Q: The target is small ribosomal subunit protein uS10: MSSKARIKLTGRDVQKLDELCKQIKDIAEKFGVSVKGPVPMPTKRLRIPVLKTPNGSGTGHGNATWDHWEMRIHKRLLDVGADQRTLRYIMKIEIPEDVNIQIQLIE

The starting binder is a nanobody, numbered sequentially rather than by an antibody scheme: EVQLVESGGGLVQPGGSLTLSCAASGFTVSNYAMAWYRQAPGKKRELVAGIFINGEKIYMDSVKGRFTISRDNAKNSVYLQMNSLRAEDTAVYYCATNGGENRGVISLYGTLALWGQGTLVTVSS

The predicted pose of the binder on its target:
């Protein structure tokens, strides 16, 4: 049987992620199970090339240039004891739409 | 071809029972965490129950004690036994899983790699 659950949270808003991590930690402490973390994982940066429209003011020539939209995907990882009651309460947490939560059982 | 096919939905009266089936092809279900989700009209999909690779199970609070997830490795299938059905259980039910490095992962929220087409369960008088 597994001894702990690894919870991975990902999202764009660090404050939302940290608030969710606190809620998970509070639940684990409420039921007296072990908790490790949250541990920040490396931030994933996504670069999205877009074509800048040249701004011509009546002369007809501008240089097309590339610009980039950057999106940062922040990650947090927690390990909590594999307690079914604790996991059920974690499933009740209200999750913002831009946050993903995944559970994996580990030894 | 990798595929999940749900079946067993239908119309049932409150208090009744149904068994949903999820037949997998193209992969072995015992190597993957498997889950059932449901989506009621106008609502987002929500996790109903999951079974991890090692056989441990999780359930949403509103279905605990009424629903049972199970896995039959010989038939390469996953089941959801639904008892004491209520009107609020009316939804399209989906079987789903993740692949690759995420095969042991159940998503509470977010995208899964593989979904079935769904099977409709209606609980009405």
């Amino acid at each position: 049987m597994s001894s702990k659950a690894r919870i991975k949270l990902t999202g764009r808003d660090v404050q939302k992620l940290d608030e969710l991590c606190k809620q998970i930690k509070d639940i684990a402490e409420k039921f007296g199970v072990s908790v490790k973390g949250p541990v920040p994982m490396p931030t994933k940066r996504l670069r999205i090339p877009v074509l800048k429209t040249p701004n011509g003011s009546g002369t007809g020539h501008g240089n097309a240039t590339w610009d980039h939209w950057e999106m940062r995907i922040h990650k947090r990882l927690l390990d909590v004891g594999a307690d079914q009651r604790t996991l059920r309460y974690i499933m009740k947490i209200e999750i913002p739409e831009d946050v993903n939560i995944q559970i994996q059982l580990i030894e | 071809e990798v595929q999940l096919v749900e079946s067993g939905g239908g119309l049932v009266q409150p208090g009744g029972s149904l068994t949903l089936s999820c037949a997998a092809s193209g992969f072995t279900v015992s190597n993957y965490a498997m889950a059932w989700y449901r989506q009621a009209p106008g609502k987002k999909r929500e996790l109903v129950a999951g079974i991890f690779i090692n056989g441990e199970k999780i359930y949403m609070d509103s279905v605990k004690g009424r629903f049972t997830i199970s896995r039959d490795n010989a038939k390469n299938s996953v089941y959801l036994q639904m008892n004491s059905l209520r009107a609020e259980d009316t939804a399209v039910y989906y079987c789903a899983t993740n692949g690759g490095e995420n095969r042991g992962v159940i998503s509470l929220y977010g995208t899964l790699a593989l979904w079935g087409q769904g099977t409709l369960v209606t609980v009405s008088s």

What is the site like?

A: Target strand residues Asn100 to Leu105 lie beside a helix bearing polar Gln84, hydrophobic Leu87 and Met91, and basic Arg88 and Lys92. All structures and effects on binding here are computed, not measured. The starting nanobody, our current lead, cannot be placed reliably on the target, so its contacts are unknown.

Q: Does F52H, in CDR2, make a better or a worse binder?

A: A worse one, by prediction. Histidine makes the ring smaller and more polar, but no dependable pose shows why that matters.

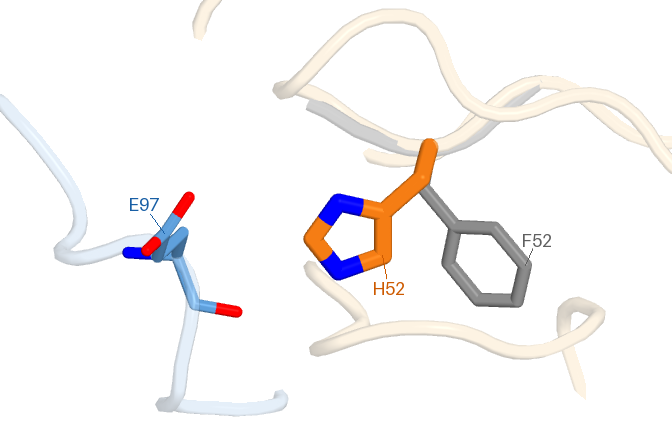
F52H near target Glu97, with the old binder overlaid on the new pose, the old side chain gray, the new orange and target residues blue. Throughout, dashed lines are the polar contacts of just the one model drawn; the text follows the consensus of the predictions, so the two can differ.

Q: How do N98G and I106F, in CDR3, affect recognition?

A: Predicted recognition suffers. Glycine adds flexibility and phenylalanine adds bulk, and the binder's placement stays uncertain.

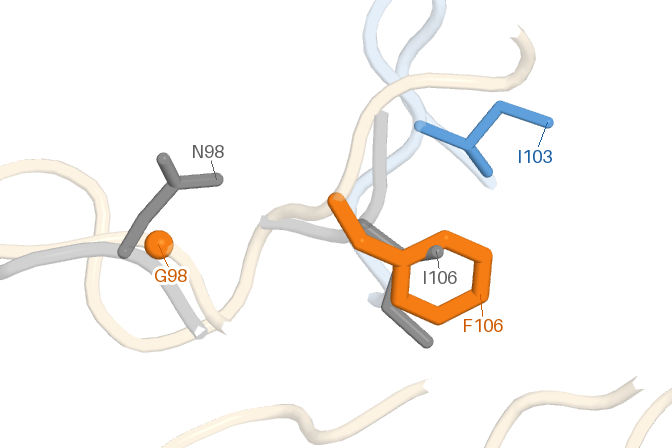
I106F and N98G with target Ile103.

Q: Do A33F in CDR1, N54Q in CDR2, and I106F and L108I in CDR3 impair binding?

A: Yes, modelled binding is impaired. Both candidates containing I106F fall behind, though neither isolates it.

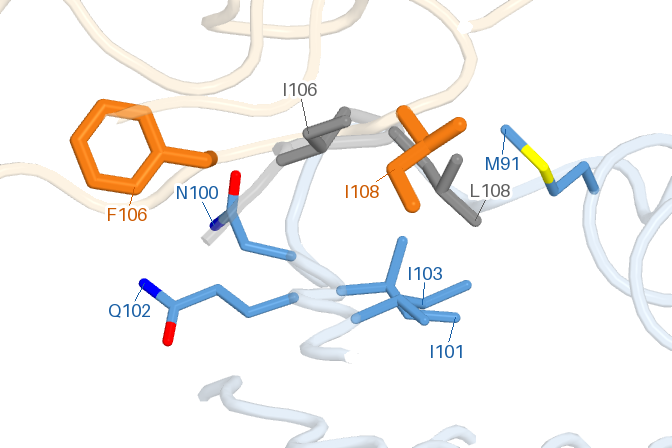
L108I and I106F with target Met91 and Asn100 to Ile103.

Q: What's the likely effect of I106F with L108Y?

A: Likely a loss in predicted binding. Two aliphatic CDR3 side chains become aromatic; crowding is possible, but there are no trustworthy contacts to check.

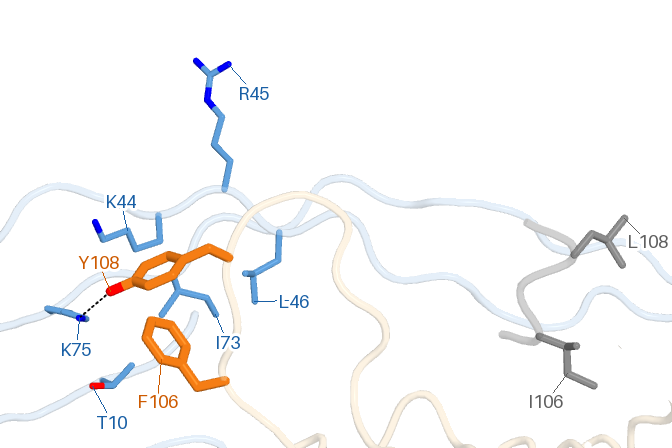
L108Y and I106F, overlaid near target Lys44, Arg45 and Leu46.

Q: Is the binder better or worse with I58N in CDR2 and V105N in CDR3?

A: It is expected to be worse. Both mutations trade branched hydrocarbons for polar amides, and no clear pose emerges.

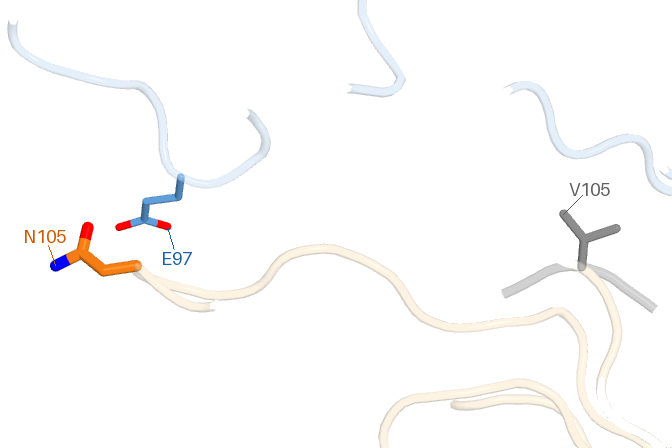
V105N, overlaid near target Glu97.

Q: What happens to recognition with F52L, N54D, E56D and L108Y?

A: It suffers in the prediction. CDR2 loses a ring and gains negative charge while CDR3 gains a ring, and these effects cannot be separated.

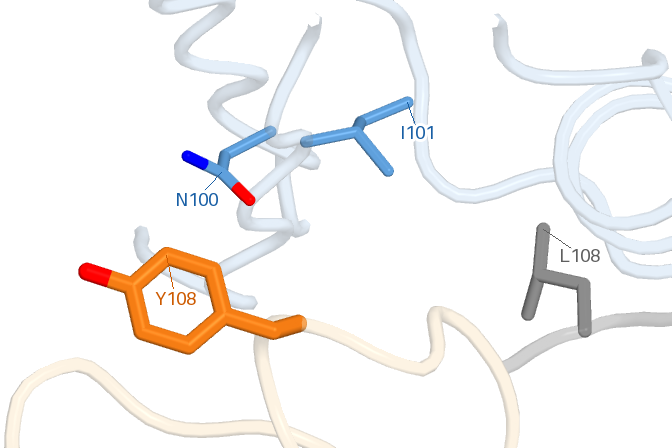
L108Y, overlaid near target Asn100 and Ile101.

Q: Does I58T alone impair binding?

A: Yes, computed binding is impaired. Threonine keeps the branching but is smaller and more polar, so binder position 58 may prefer a hydrophobic side chain.

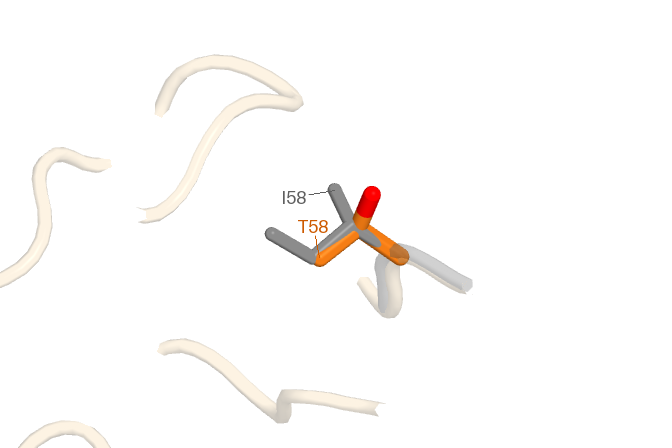
I58T in overlay, with no target residue near enough to draw.

Q: What should I expect from F52S, N54M, Y59Q and V105A?

A: A predicted loss in binding. CDR2 gives up two aromatic rings, but without a settled pose the cause stays open.

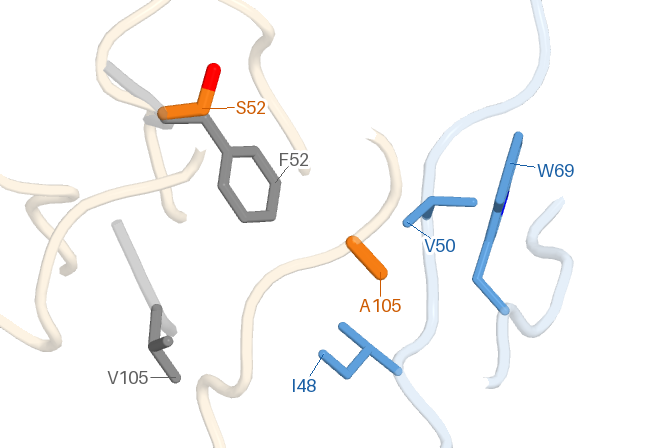
V105A and F52S, overlaid near target Ile48, Val50 and Trp69.

Q: Does N54L make the binder better or worse?

A: Worse, as modelled. Leucine is close to asparagine in size but cannot form side-chain hydrogen bonds, which may matter here.

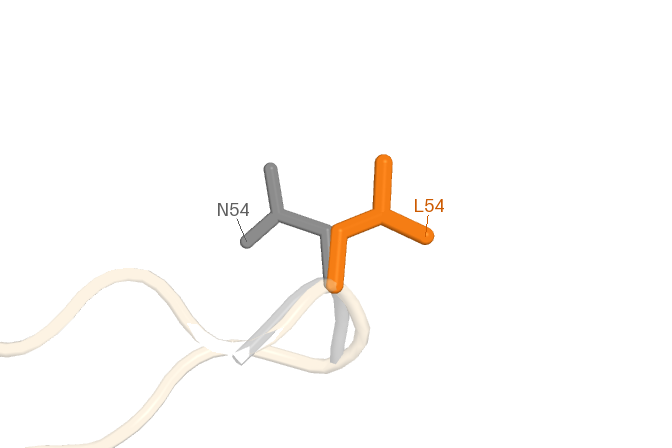
N54L in overlay, with no target residue within drawing range.

Q: How does recognition respond to I58H with the CDR3 mutation Y109W?

A: It is predicted to suffer. Binder position 58 again turns polar and the ring at 109 grows; either could be responsible.

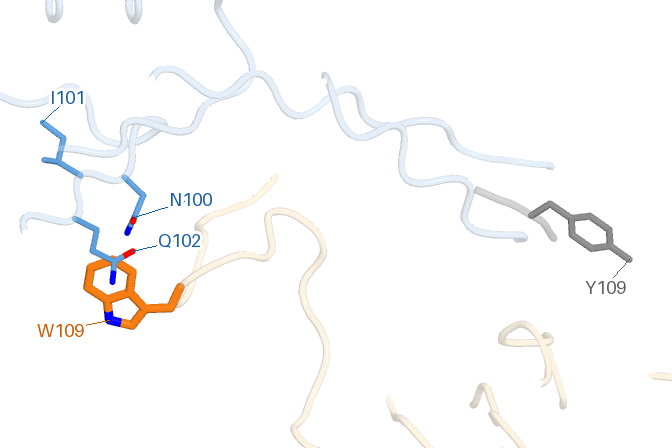
Y109W, overlaid near target Asn100, Ile101 and Gln102.

Q: Do N54T and I106M impair binding?

A: Yes, according to the prediction, and no reliable contacts explain it. The starting nanobody remains the current lead.

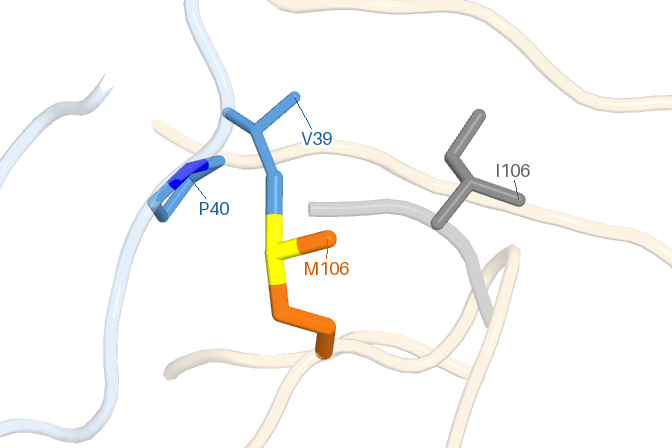
I106M, overlaid near target Val39 and Pro40.

Q: What's the likely effect of Y109G?

A: A large gain in predicted binding, making this the current lead. The binder now has a defined pose, yet its Gly109 only grazes target Asn100 and Ile101. Presumably a bulky ring here obstructs docking, or glycine lets CDR3 bend to fit the strand. Both readings agree with the tryptophan candidate.

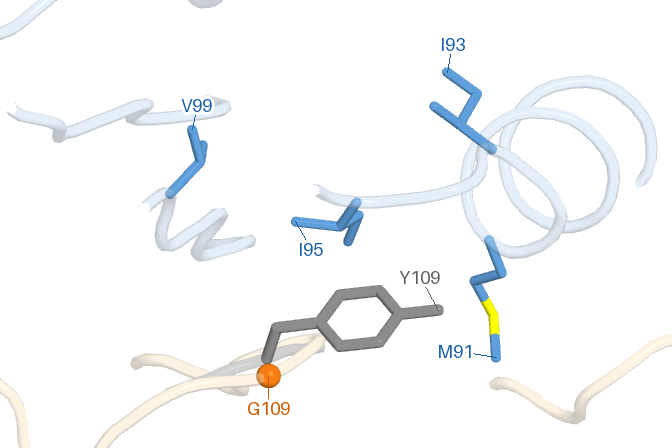
Y109G with target Met91, Ile93, Ile95 and Val99.

Q: On that background, do F52W and K57S make a better or a worse binder?

A: Binder Phe52 rests against target Ile103 and Leu105, and the Lys57 backbone hydrogen-bonds to target Gln84. The predicted answer is neither: it stays comparable, and the mutations are not kept. Trp52 retains the packing and adds a hydrogen bond to the target's Ile103 backbone, without evident benefit. Ser57 preserves the Gln84 bond, which needs no particular side chain.

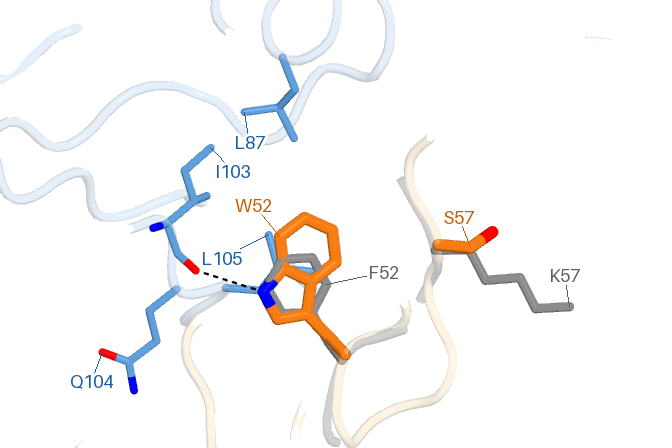
F52W and K57S with target Leu87, Ile103, Gln104 and Leu105.

Q: How do V105H and S107F affect recognition?

A: Binder Val105 lies against target Gln102 and Gln104, while Ser107 just brushes target Ile101 and Gln102. Modelled recognition looks essentially the same, so the current lead stands. His105 also reaches target Ile103, and Phe107 leans on Gln102. Extra bulk against these mostly polar neighbours seems to offer little.

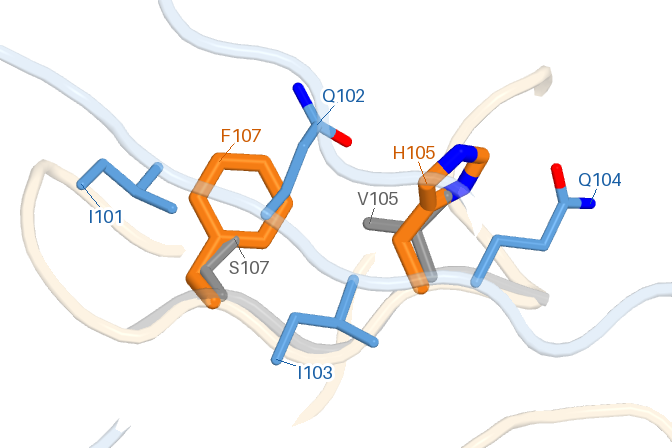
V105H and S107F with target Ile101 to Gln104.

Q: Do K57T and V105T impair binding?

A: The old residues supply the backbone bond to target Gln84 and the packing against Gln102 and Gln104. Predicted binding improves, and both mutations join the current lead. Thr57 keeps its bond, and Thr105 keeps only the Gln102 contact. Elsewhere, binder Asn102 now meets target Gln102, and binder Leu108 meets target Ile90. The threonines may help seat the loops, though neither can be credited alone.

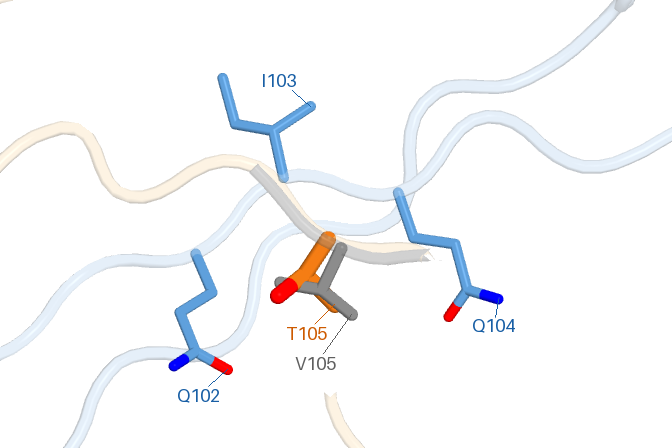
V105T with target Gln102, Ile103 and Gln104.

Q: What's the likely effect of G104D?

A: Gly104, in CDR3, hardly reaches target Ile103 and Gln104. No real change in binding is predicted, so glycine stays. Asp104 packs against and hydrogen-bonds to target Gln104, perhaps only repaying the cost of stripping water from its charge.

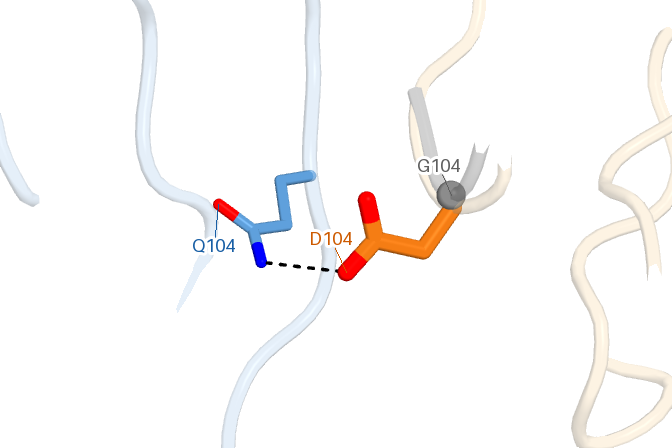
G104D with target Gln104.

Q: Is the binder better or worse with E56F, G104N, T111N and L112E?

A: Binder Glu56 contacts target Met1, Ser2 and Leu105, hydrogen-bonding to Ser2. In CDR3, Gly104 skims the strand, the Thr111 backbone bonds to target Asn100, and Leu112 has no lasting contact. The prediction is a better binder, which becomes the current lead.

Phe56 nestles against target Ala82, Gln84, Leu87 and Leu105. Asn104 hydrogen-bonds to the target's Leu105 backbone, partly through its own backbone. Asn111 bonds to target Asn100, while Glu112 stays unengaged. Binder Thr57 adds a bond to Gln84 and Ile58 meets Leu87, although binder Asn54 releases Ser2 and Asn102 leaves Gln102. Covering a hydrophobic patch and extending the strand pairing plausibly explain the gain, but no mutation is isolated.

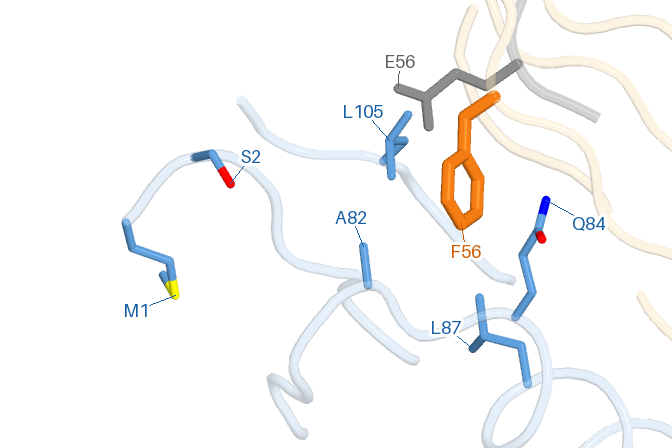
E56F with target Met1, Ser2, Ala82, Gln84, Leu87 and Leu105.

Q: What does Y59T do to recognition?

A: Tyr59, in CDR2, makes only glancing contact with target Arg88 and Met91. Predicted recognition is essentially unchanged, and the current lead holds. Thr59 is equally peripheral, suggesting that the ring contributes little.

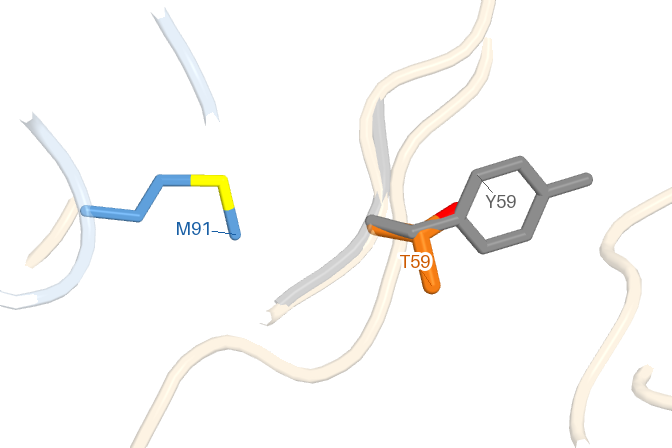
Y59T with target Met91.

Q: Do F52M, Y59D, N104G and N111Y impair binding?

A: Binder Phe52 covers target Ile103 and Leu105, Tyr59 skirts the helix, and Asn104 and Asn111 bond to target Leu105 and Asn100 respectively. Yes, computed binding is severely impaired, and the candidate is dropped.

Met52 keeps the same partners, but Gly104 loses the Leu105 bonds and Tyr111 merely rests on Asn100. Asp59 forms a salt bridge with target Arg88 while framework Asp61 loses its own. New packing, of binder Met60 on target Met91 and binder Thr105 on target Gln104, does not compensate. The lost hydrogen bonds and displaced salt bridge are plausible causes, though Gly104 is tolerated in earlier leads.

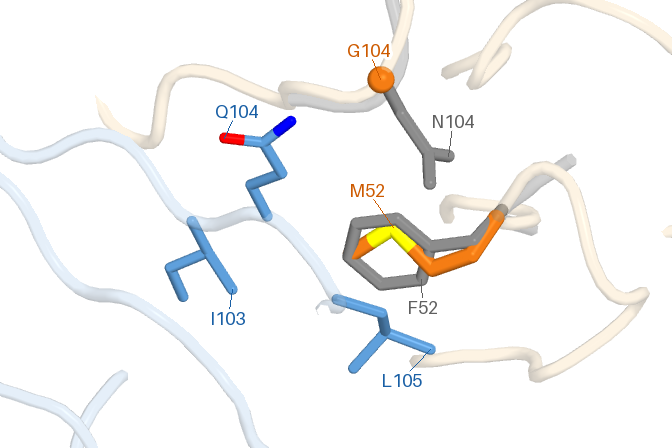
F52M and N104G with target Ile103, Gln104 and Leu105.

Q: Which design is best overall?

A: The one carrying E56F, K57T, G104N, V105T, Y109G, T111N and L112E. It has a confidently modelled interface and is predicted to bind far better than the start.

Its sequence is: EVQLVESGGGLVQPGGSLTLSCAASGFTVSNYAMAWYRQAPGKKRELVAGIFINGFTIYMDSVKGRFTISRDNAKNSVYLQMNSLRAEDTAVYYCATNGGENRNTISLGGNEALWGQGTLVTVSS

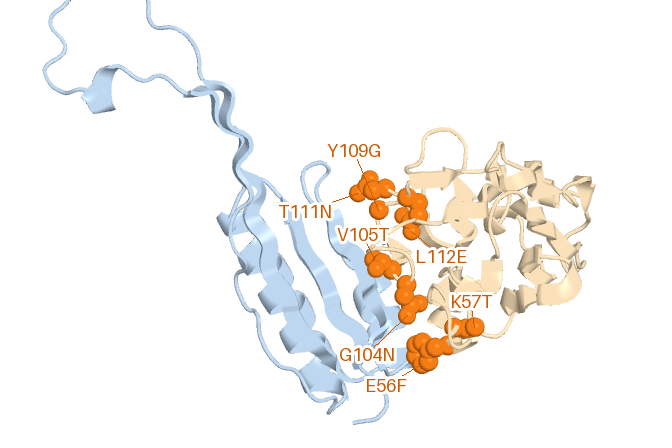
The final complex, with the target pale blue, the binder pale orange and side chains that differ from the start as orange spheres.

Q: So what does this target want from a binder?

A: The predictions favor a CDR3 that pairs with the target strand, backbone to backbone: binder Asn104, Ile106 and Leu108 with target Leu105, Ile103 and Ile101 respectively. Glycine at binder position 109 has the clearest support, since that mutation helps by itself.

They also favor hydrophobic cover across strand and helix. Binder position 52 suits a large aromatic ring over target Ile103 and Leu105. Binder Phe56 and Ile58 cover target Leu87, while binder Ile58, Leu108 and framework Leu47 gather around target Met91.

Compact polar side chains complete the modelled interface, with binder Thr57 at target Gln84, Thr105 at Gln102, Asn111 at Asn100 and Asn54 at Glu107. Acidic framework Asp61 pairs with target Arg88 and Lys92.

The predictions argue against a bulky ring at binder position 109 and, on the starting background, against His52, Leu54 or Thr58. More tentatively, they discourage removing the CDR3 asparagines at 104 and 111 together or adding an acid that competes with Asp61.